The target is a peptidoglycan-binding domain-containing protein from Actinophytocola sp., possibly a single domain of it, with the sequence: MADEPDLELGASSEWVSYLQQMLNHHYGQLVVEEHGSYDEATASAVAHFRQQNGLPEGEHVDFVFWDALLGR

The starting binder is a nanobody (VHH) of 125 residues: QVQLVESGGGSVQAGGSLRLSCAASGTTVSDYAMGWFRQAPGKEREGVAALLYSVKLTRYADSVKGRFTVSLDNAKNTVYLQMNSLKPEDTALYYCAAADPSPGLNTRAEKYDYWGQGTQVTVSA

Structure prediction before any mutation:
């Protein structure tokens, strides 16, 4: 199912931990801790990913972000 | 052996700007996770900025976001901290630090292996 939730700074959940794991996989190195808290490091990595992939600017995760990150 | 030497500190009036430099030897700074830290009298050392140059990622403490910018000059093997709109609460001893393997965009001091001696920044009202 394509049921990944929207996420933003301040969120805490296993979905945030999954996001952090996928970001580290994308960058090929540890860029954010995988602790399940959407911190400033996570927001920075998300914003950078959006910029590099031609997505609308932002620090949040939505369905277009998930589609791009997960290669769908 | 990795050595980091900070410079560029000094005294400035509130609203002013300073650029700190962290010159490195014994390593290539672009391959390391780099951080800027500061410690005011009677306070714990706190993370100010982190840089992962290899993937162009940065992180800033909330208190300096929008005012400070970290950057790196590969040719000079030097990391910079541009500090604008300085406030008296920015007064501190500023340290450059490096880590390998990278701890990510981490602002916790215990994650960093190499440290400079610090450079003093004093901001008067």

The site on the target combines helical residues (Y27, E40, A41, S44, A45 and H48) with loop residues (Q29 to E33, and E59). In the starting design, the binder's CDR2 lies along the helices and reaches the target's Q29 and V31, while CDR3 meets V31, A41 and E33. The binder's framework residues K65 and D62 lie near the target's acidic E40. Numbering runs sequentially along each chain and follows no antibody scheme.

All structures and binding effects described here are computed, and none has been measured. Each variant adds one mutation to the parent, meaning the best design up to that point, and is compared with it.

The R59->W variant's affinity for the target is estimated to be far lower than the parent's. The binder's R59, in CDR2, rests against the target's E40 and A41, whereas the tryptophan variant cannot be placed on the target with confidence. A rigid indole may be too bulky to lie against this helix, where a flexible arginine can bend aside.

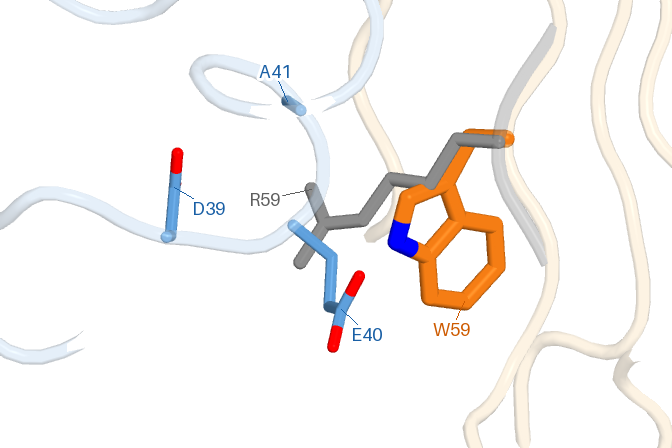
Close-up of R59->W laid onto the parent's pose near target D39, E40 and A41, with the old side chain in gray, the new one in orange and target residues in blue. Only one of the repeated predictions is pictured each time, with dashes for its possible hydrogen bonds; only those that persist from model to model count as bonds in the text.

With R108->K, predicted affinity is essentially maintained, and the parent is kept. The binder's R108, in CDR3, forms a salt bridge with the target's E33, which lysine only grazes. The backbone hydrogen bond from binder T58 to target S44 also disappears. Neither interaction seems indispensable, at least while position 108 stays positive.

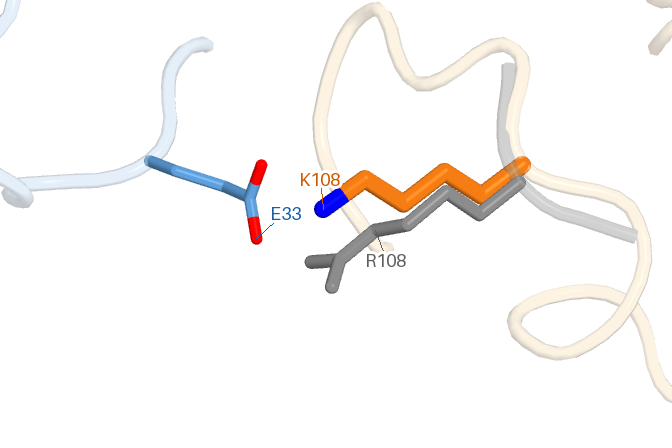
Close-up of R108->K with target E33.

With S54->N, the binder likely ranks alongside the parent, which stays in place. Serine at this CDR2 position hydrogen-bonds to the target's Q29, while asparagine makes only marginal contact with it. The bond therefore appears to contribute little, as is common where water can supply an equivalent partner.

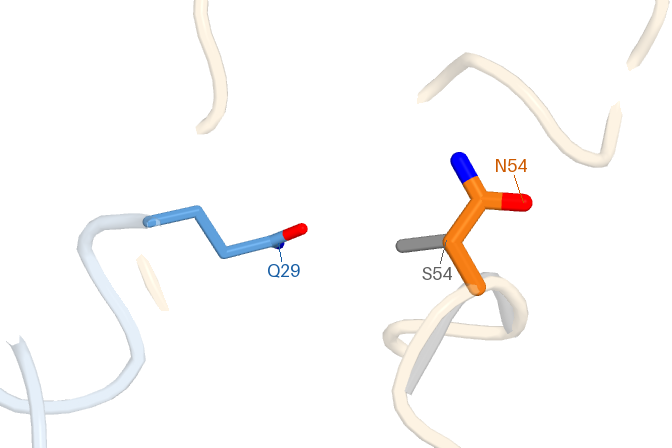
Close-up of S54->N with target Q29.

For L105->N, the computed verdict is much weaker binding. The binder's L105, in CDR3, makes a backbone-to-backbone hydrogen bond with the target's V31 and sets its side chain against A41. With asparagine, no reliable binding arrangement emerges. Asparagine has the same backbone groups to offer, so the likelier cause is the exchange of a nonpolar side chain for an amide that is costly to strip of water.

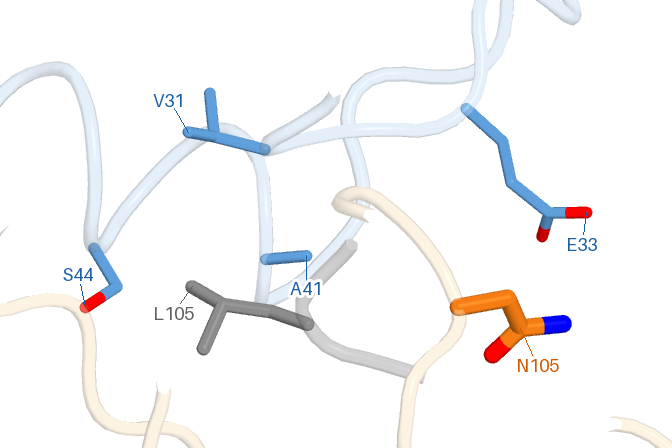
Close-up of L105->N laid onto the parent's pose, with target V31, E33, A41 and S44.

T58->V, when placed in the parent, shifts predicted binding very unfavorably. The binder's T58, in CDR2, hydrogen-bonds through its backbone to the target's S44. Valine keeps no consistent contact, and the neighboring L57 loses touch with the target's A45. Since R108->K sheds the same hydrogen bond without a clear penalty, that loss is an insufficient explanation. Valine has nearly the shape of threonine, so the missing hydroxyl may help to hold this stretch of the binder in position.

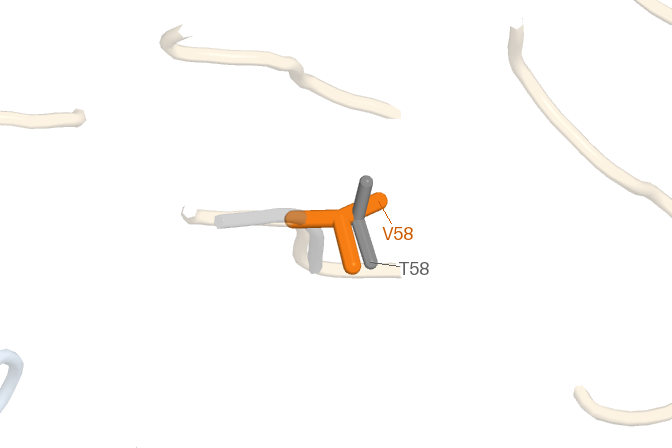
Close-up of T58->V with the parent binder laid onto the variant's pose and no target residues drawn.

S102->L pushes predicted binding sharply downward. The binder's S102, in CDR3, only brushes the target's L30, and the leucine variant has no dependable placement. Although a leucine might seem a natural partner for L30, there may be no room for it, or the loop may rely on a small polar residue here.

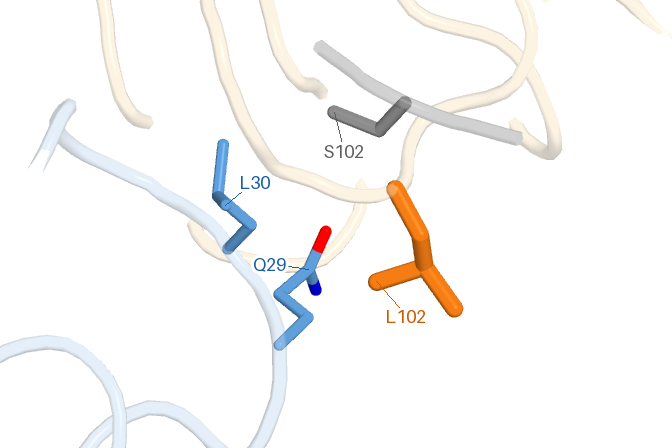
Close-up of S102->L laid onto the parent's pose, with target Q29 and L30.

The R59->G variant's affinity is estimated to be far below the parent's. Glycine removes the side chain that lies against the target's E40 and A41, and the model no longer settles on a complex. Taken with the tryptophan result, this suggests that position 59 needs some side chain to meet the helix, though not a broad, rigid one. Glycine may also loosen the local backbone.

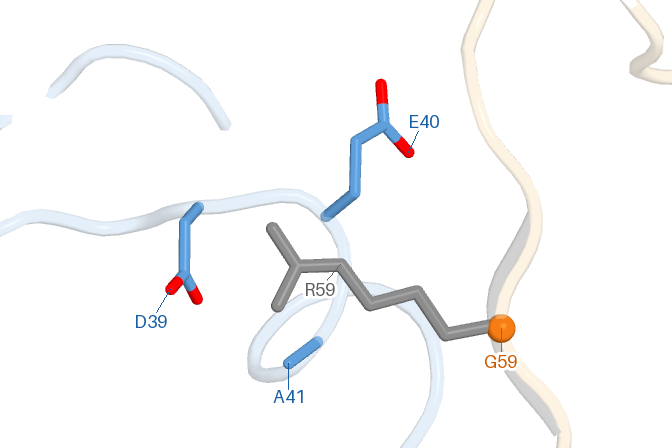
Close-up of R59->G laid onto the parent's pose, with target D39, E40 and A41.

With K56->G, predicted affinity improves, and this variant becomes the parent. Both lysine and glycine at this CDR2 position make only glancing contact with the target's H48, so direct contacts do not explain the gain. Glycine can adopt backbone angles that are strained for other residues, and it may ease the turn between the binder's V55 and L57. In the new parent, V55 also makes a backbone hydrogen bond to the target's H48.

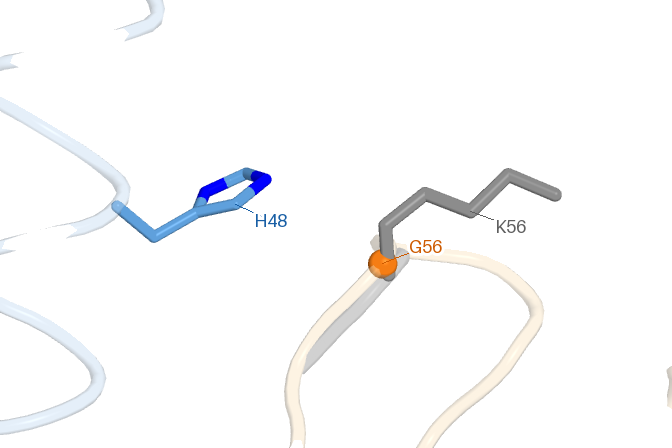
Close-up of K56->G with target H48.

With S54->T, the binder is expected to rank level with the new parent, and the mutation is not carried forward. Threonine retains a hydroxyl and with it the hydrogen bond to the target's Q29, although the bond from binder T58 to target S44 is lost. Serine, asparagine and threonine all fare similarly, so position 54 seems tolerant of small polar residues.

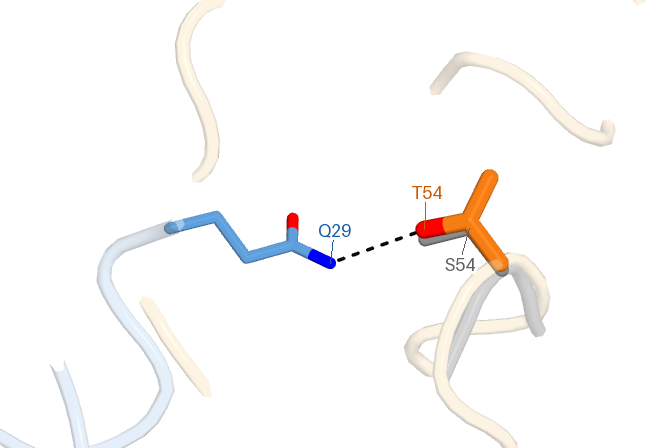
Close-up of S54->T with target Q29.

For V55->L, the prediction is much poorer binding. The binder's V55, in CDR2, nestles against the target's Y27 and Q29 while its backbone bonds to H48. Leucine leaves the docking uncertain. It is just as nonpolar, but longer and branched farther from the backbone, which points to a fit governed by shape.

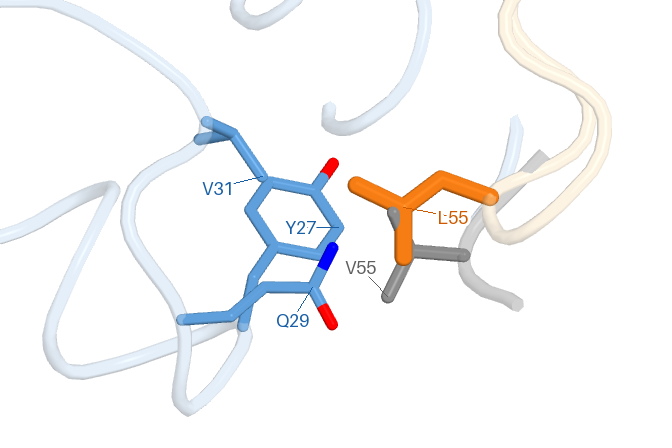
Close-up of V55->L with target Y27, Q29 and V31.

Introducing S102->F shifts computed binding strongly for the worse. In this parent, the binder's S102 hydrogen-bonds to the backbone of the target's L30. Phenylalanine cannot make that side-chain bond, and the variant yields no trustworthy complex. Together with the leucine result, this suggests that large hydrophobic groups are ill suited to such a close approach to the target's backbone.

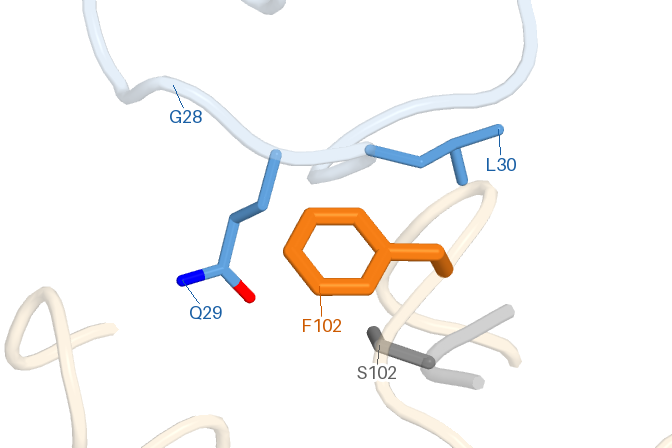
Close-up of S102->F laid onto the parent's pose, with target G28, Q29 and L30.

K111->Y drives modelled binding steeply downward. The binder's K111, in CDR3, sits at the fringe of the interface, just within reach of the target's E33, yet with tyrosine the binder's position becomes ill defined. So light a contact hardly explains the size of the effect. Loss of a positive charge near E33, or a change in the shape of CDR3, could contribute.

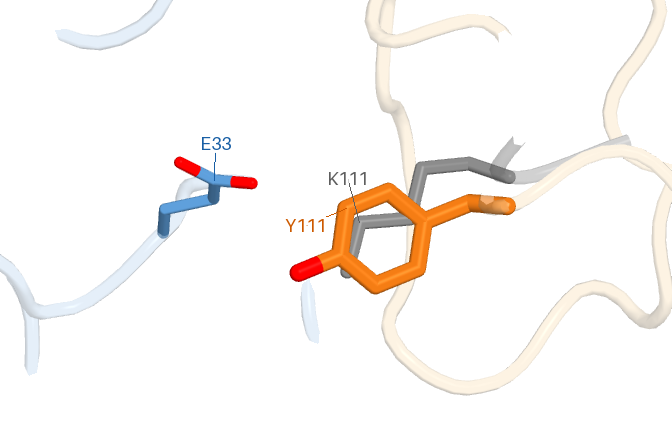
Close-up of K111->Y with target E33.

The L57->E variant's affinity is estimated to fall far short of the parent's. The binder's L57, in CDR2, sits among the target's Y27, V31 and H48, and the glutamate variant finds no convincing way to dock. Keeping the parent's arrangement would press a carboxylate into a largely nonpolar patch, probably with little compensation for the water it gives up.

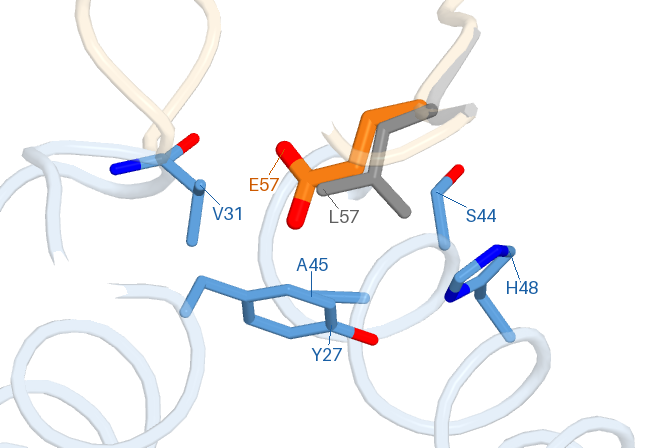
Close-up of L57->E laid onto the parent's pose, with target Y27, V31, S44, A45 and H48.

With L57->F, predicted affinity worsens greatly. Phenylalanine keeps the contacts with the target's Y27, V31 and H48 and adds A45, but the surrounding interface rearranges. The binder's V55 gains contact with target V31, and its R59 gains a hydrogen bond to target S44 and a salt bridge with target E59. Meanwhile, binder L52 leaves V31, T58 loses its bond to S44, and R59 leaves A41. The larger ring seems to be accommodated at the expense of its neighbors, so new contacts need not mean a better fit.

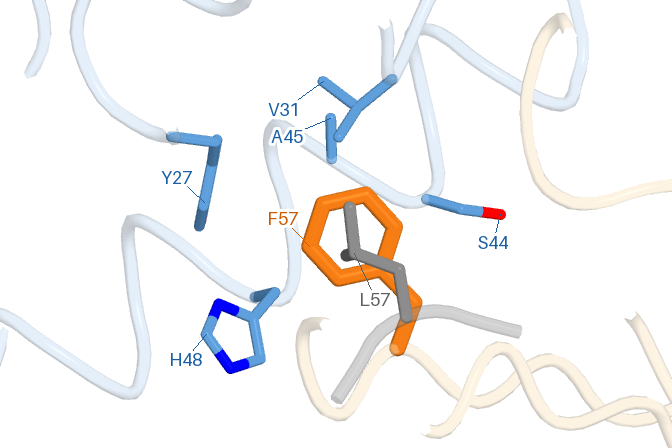
Close-up of L57->F with target Y27, V31, S44, A45 and H48.

With V55->G, the binder likely ranks far below the parent. Valine's contacts with the target's Y27, Q29 and H48 give way to no persistent contact at all. The binder's S54 also loses its bond to Q29, and L57 withdraws from Y27, which binder Y53 now touches. Valine probably helps to seat the whole CDR2 tip, and consecutive glycines at 55 and 56 may leave it too flexible.

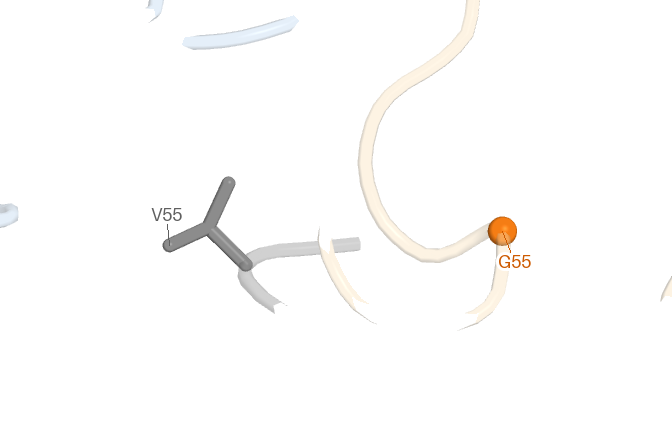
Close-up of V55->G with the parent binder laid onto the variant's pose and no target residues drawn.

For V55->Y, the computed verdict is a much weaker binder. Tyrosine might in principle stack on the target's Y27, but valine's fit against Y27 and Q29 is replaced by an unresolved binding mode. With leucine, glycine and tyrosine all disfavored, position 55 appears to need a side chain close to valine in size and shape.

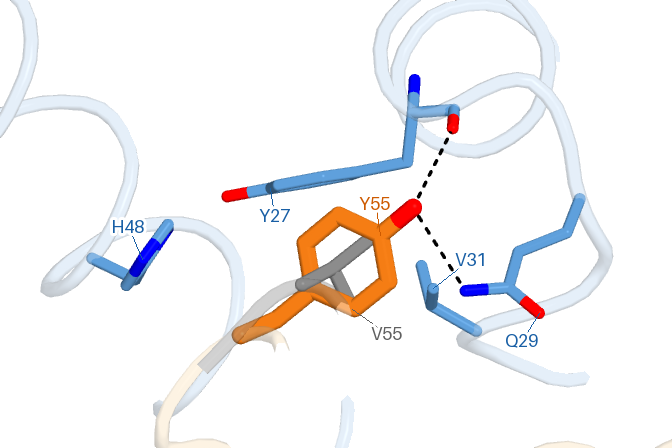
Close-up of V55->Y with target Y27, Q29, V31 and H48.

R59->T, when placed in the parent, shifts predicted binding favorably, and the variant becomes the parent, carrying K56->G with it. The arginine it replaces lies against the target's A41. Threonine preserves that contact and adds hydrogen bonds to the target's S44 and the backbone of E40, while binder K65 gains a salt bridge with target E59. A short side chain bearing both a methyl and a hydroxyl seems to suit a helix face offering alanine and serine. This is consistent with the earlier variants, made before K56->G: glycine offers neither group, and tryptophan is far larger.

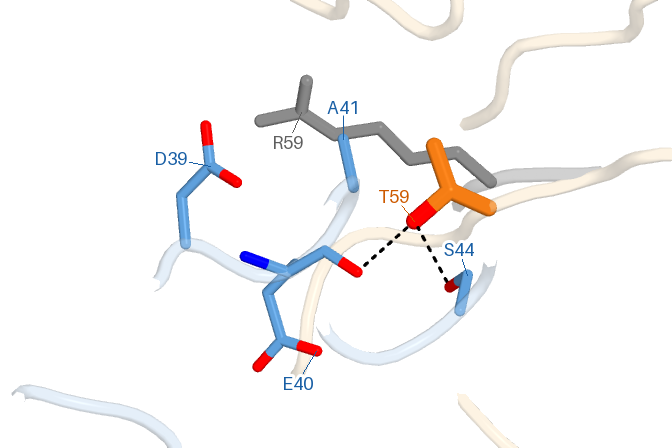
Close-up of R59->T with target D39, E40, A41 and S44.

P103->F pushes predicted binding far downward. Proline and phenylalanine at this CDR3 position both merely skim the target's L30 and E33, so the contacts leave the result unexplained. Proline restricts the backbone, and its role may be to hold the loop in a shape that presents the binder's L105 to the target.

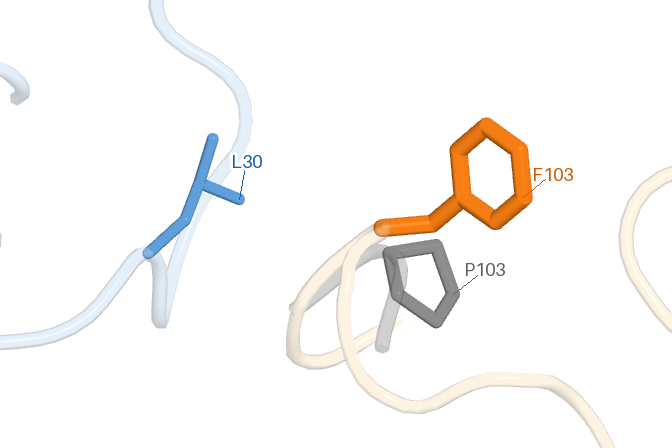
Close-up of P103->F with target L30.

The G104->S variant's affinity is estimated to be far lower than the parent's. The binder's G104, in CDR3, lightly touches the target's L30, V31 and V32, and serine presses more closely on V31 and V32. Elsewhere, binder L57 loses target Y27, binder T59 loses target A41, and binder N106 loses a hydrogen bond to target E33. Even a small side chain may act as a wedge here, or alter a backbone shape that depends on glycine.

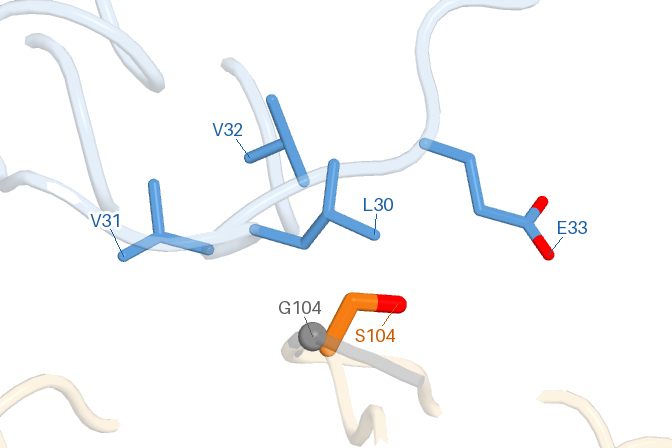
Close-up of G104->S with target L30, V31, V32 and E33.

The best design overall is K56->G + R59->T, which is predicted to bind better than the starting nanobody and has a confidently modelled interface. Its sequence is: QVQLVESGGGSVQAGGSLRLSCAASGTTVSDYAMGWFRQAPGKEREGVAALLYSVGLTTYADSVKGRFTVSLDNAKNTVYLQMNSLKPEDTALYYCAAADPSPGLNTRAEKYDYWGQGTQVTVSA

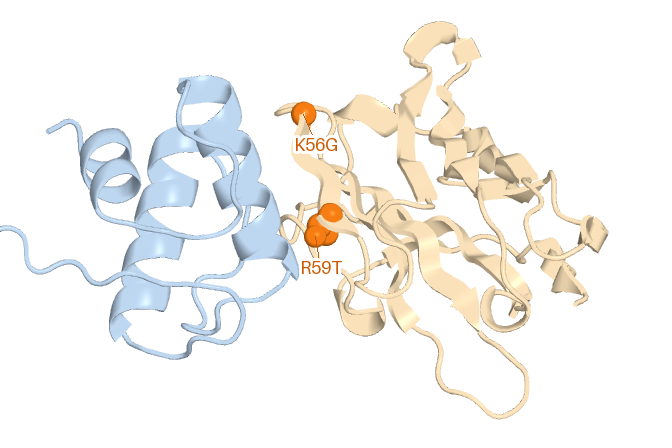
The whole final complex, with the target in pale blue, the binder in pale orange and the positions of K56->G + R59->T marked as orange spheres.

Against this target, the predictions favor a closely fitted nonpolar core made of the binder's V55, L57 and L105. V55 meets the target's Y27 and Q29, L57 lies among Y27, V31, A45 and H48, and L105 covers A41 while pairing its backbone with V31, which binder L52 also touches. Around this core they favor glycine at binder position 56, threonine at 58, and threonine at 59, whose hydroxyl can bond to the target's helix. In CDR3 they favor keeping the compact S102, P103 and G104 beside the target's L30 to V32.

At the rim, the modelled interface sets the binder's K65 against the target's E40 and E59, and the binder's N106, R108 and K111 against E33. Lysine serves about as well as arginine at binder position 108, and several small polar residues are tolerated at 54. The predictions disfavor polar or charged replacements for the core leucines, glycine at 55 or 59, valine at 58, tyrosine at 111, and added bulk at 55, 57, 59 or 102 to 104. Both predicted gains come from shortening a long, basic CDR2 side chain, while every aromatic substitution tried is computed to weaken binding greatly.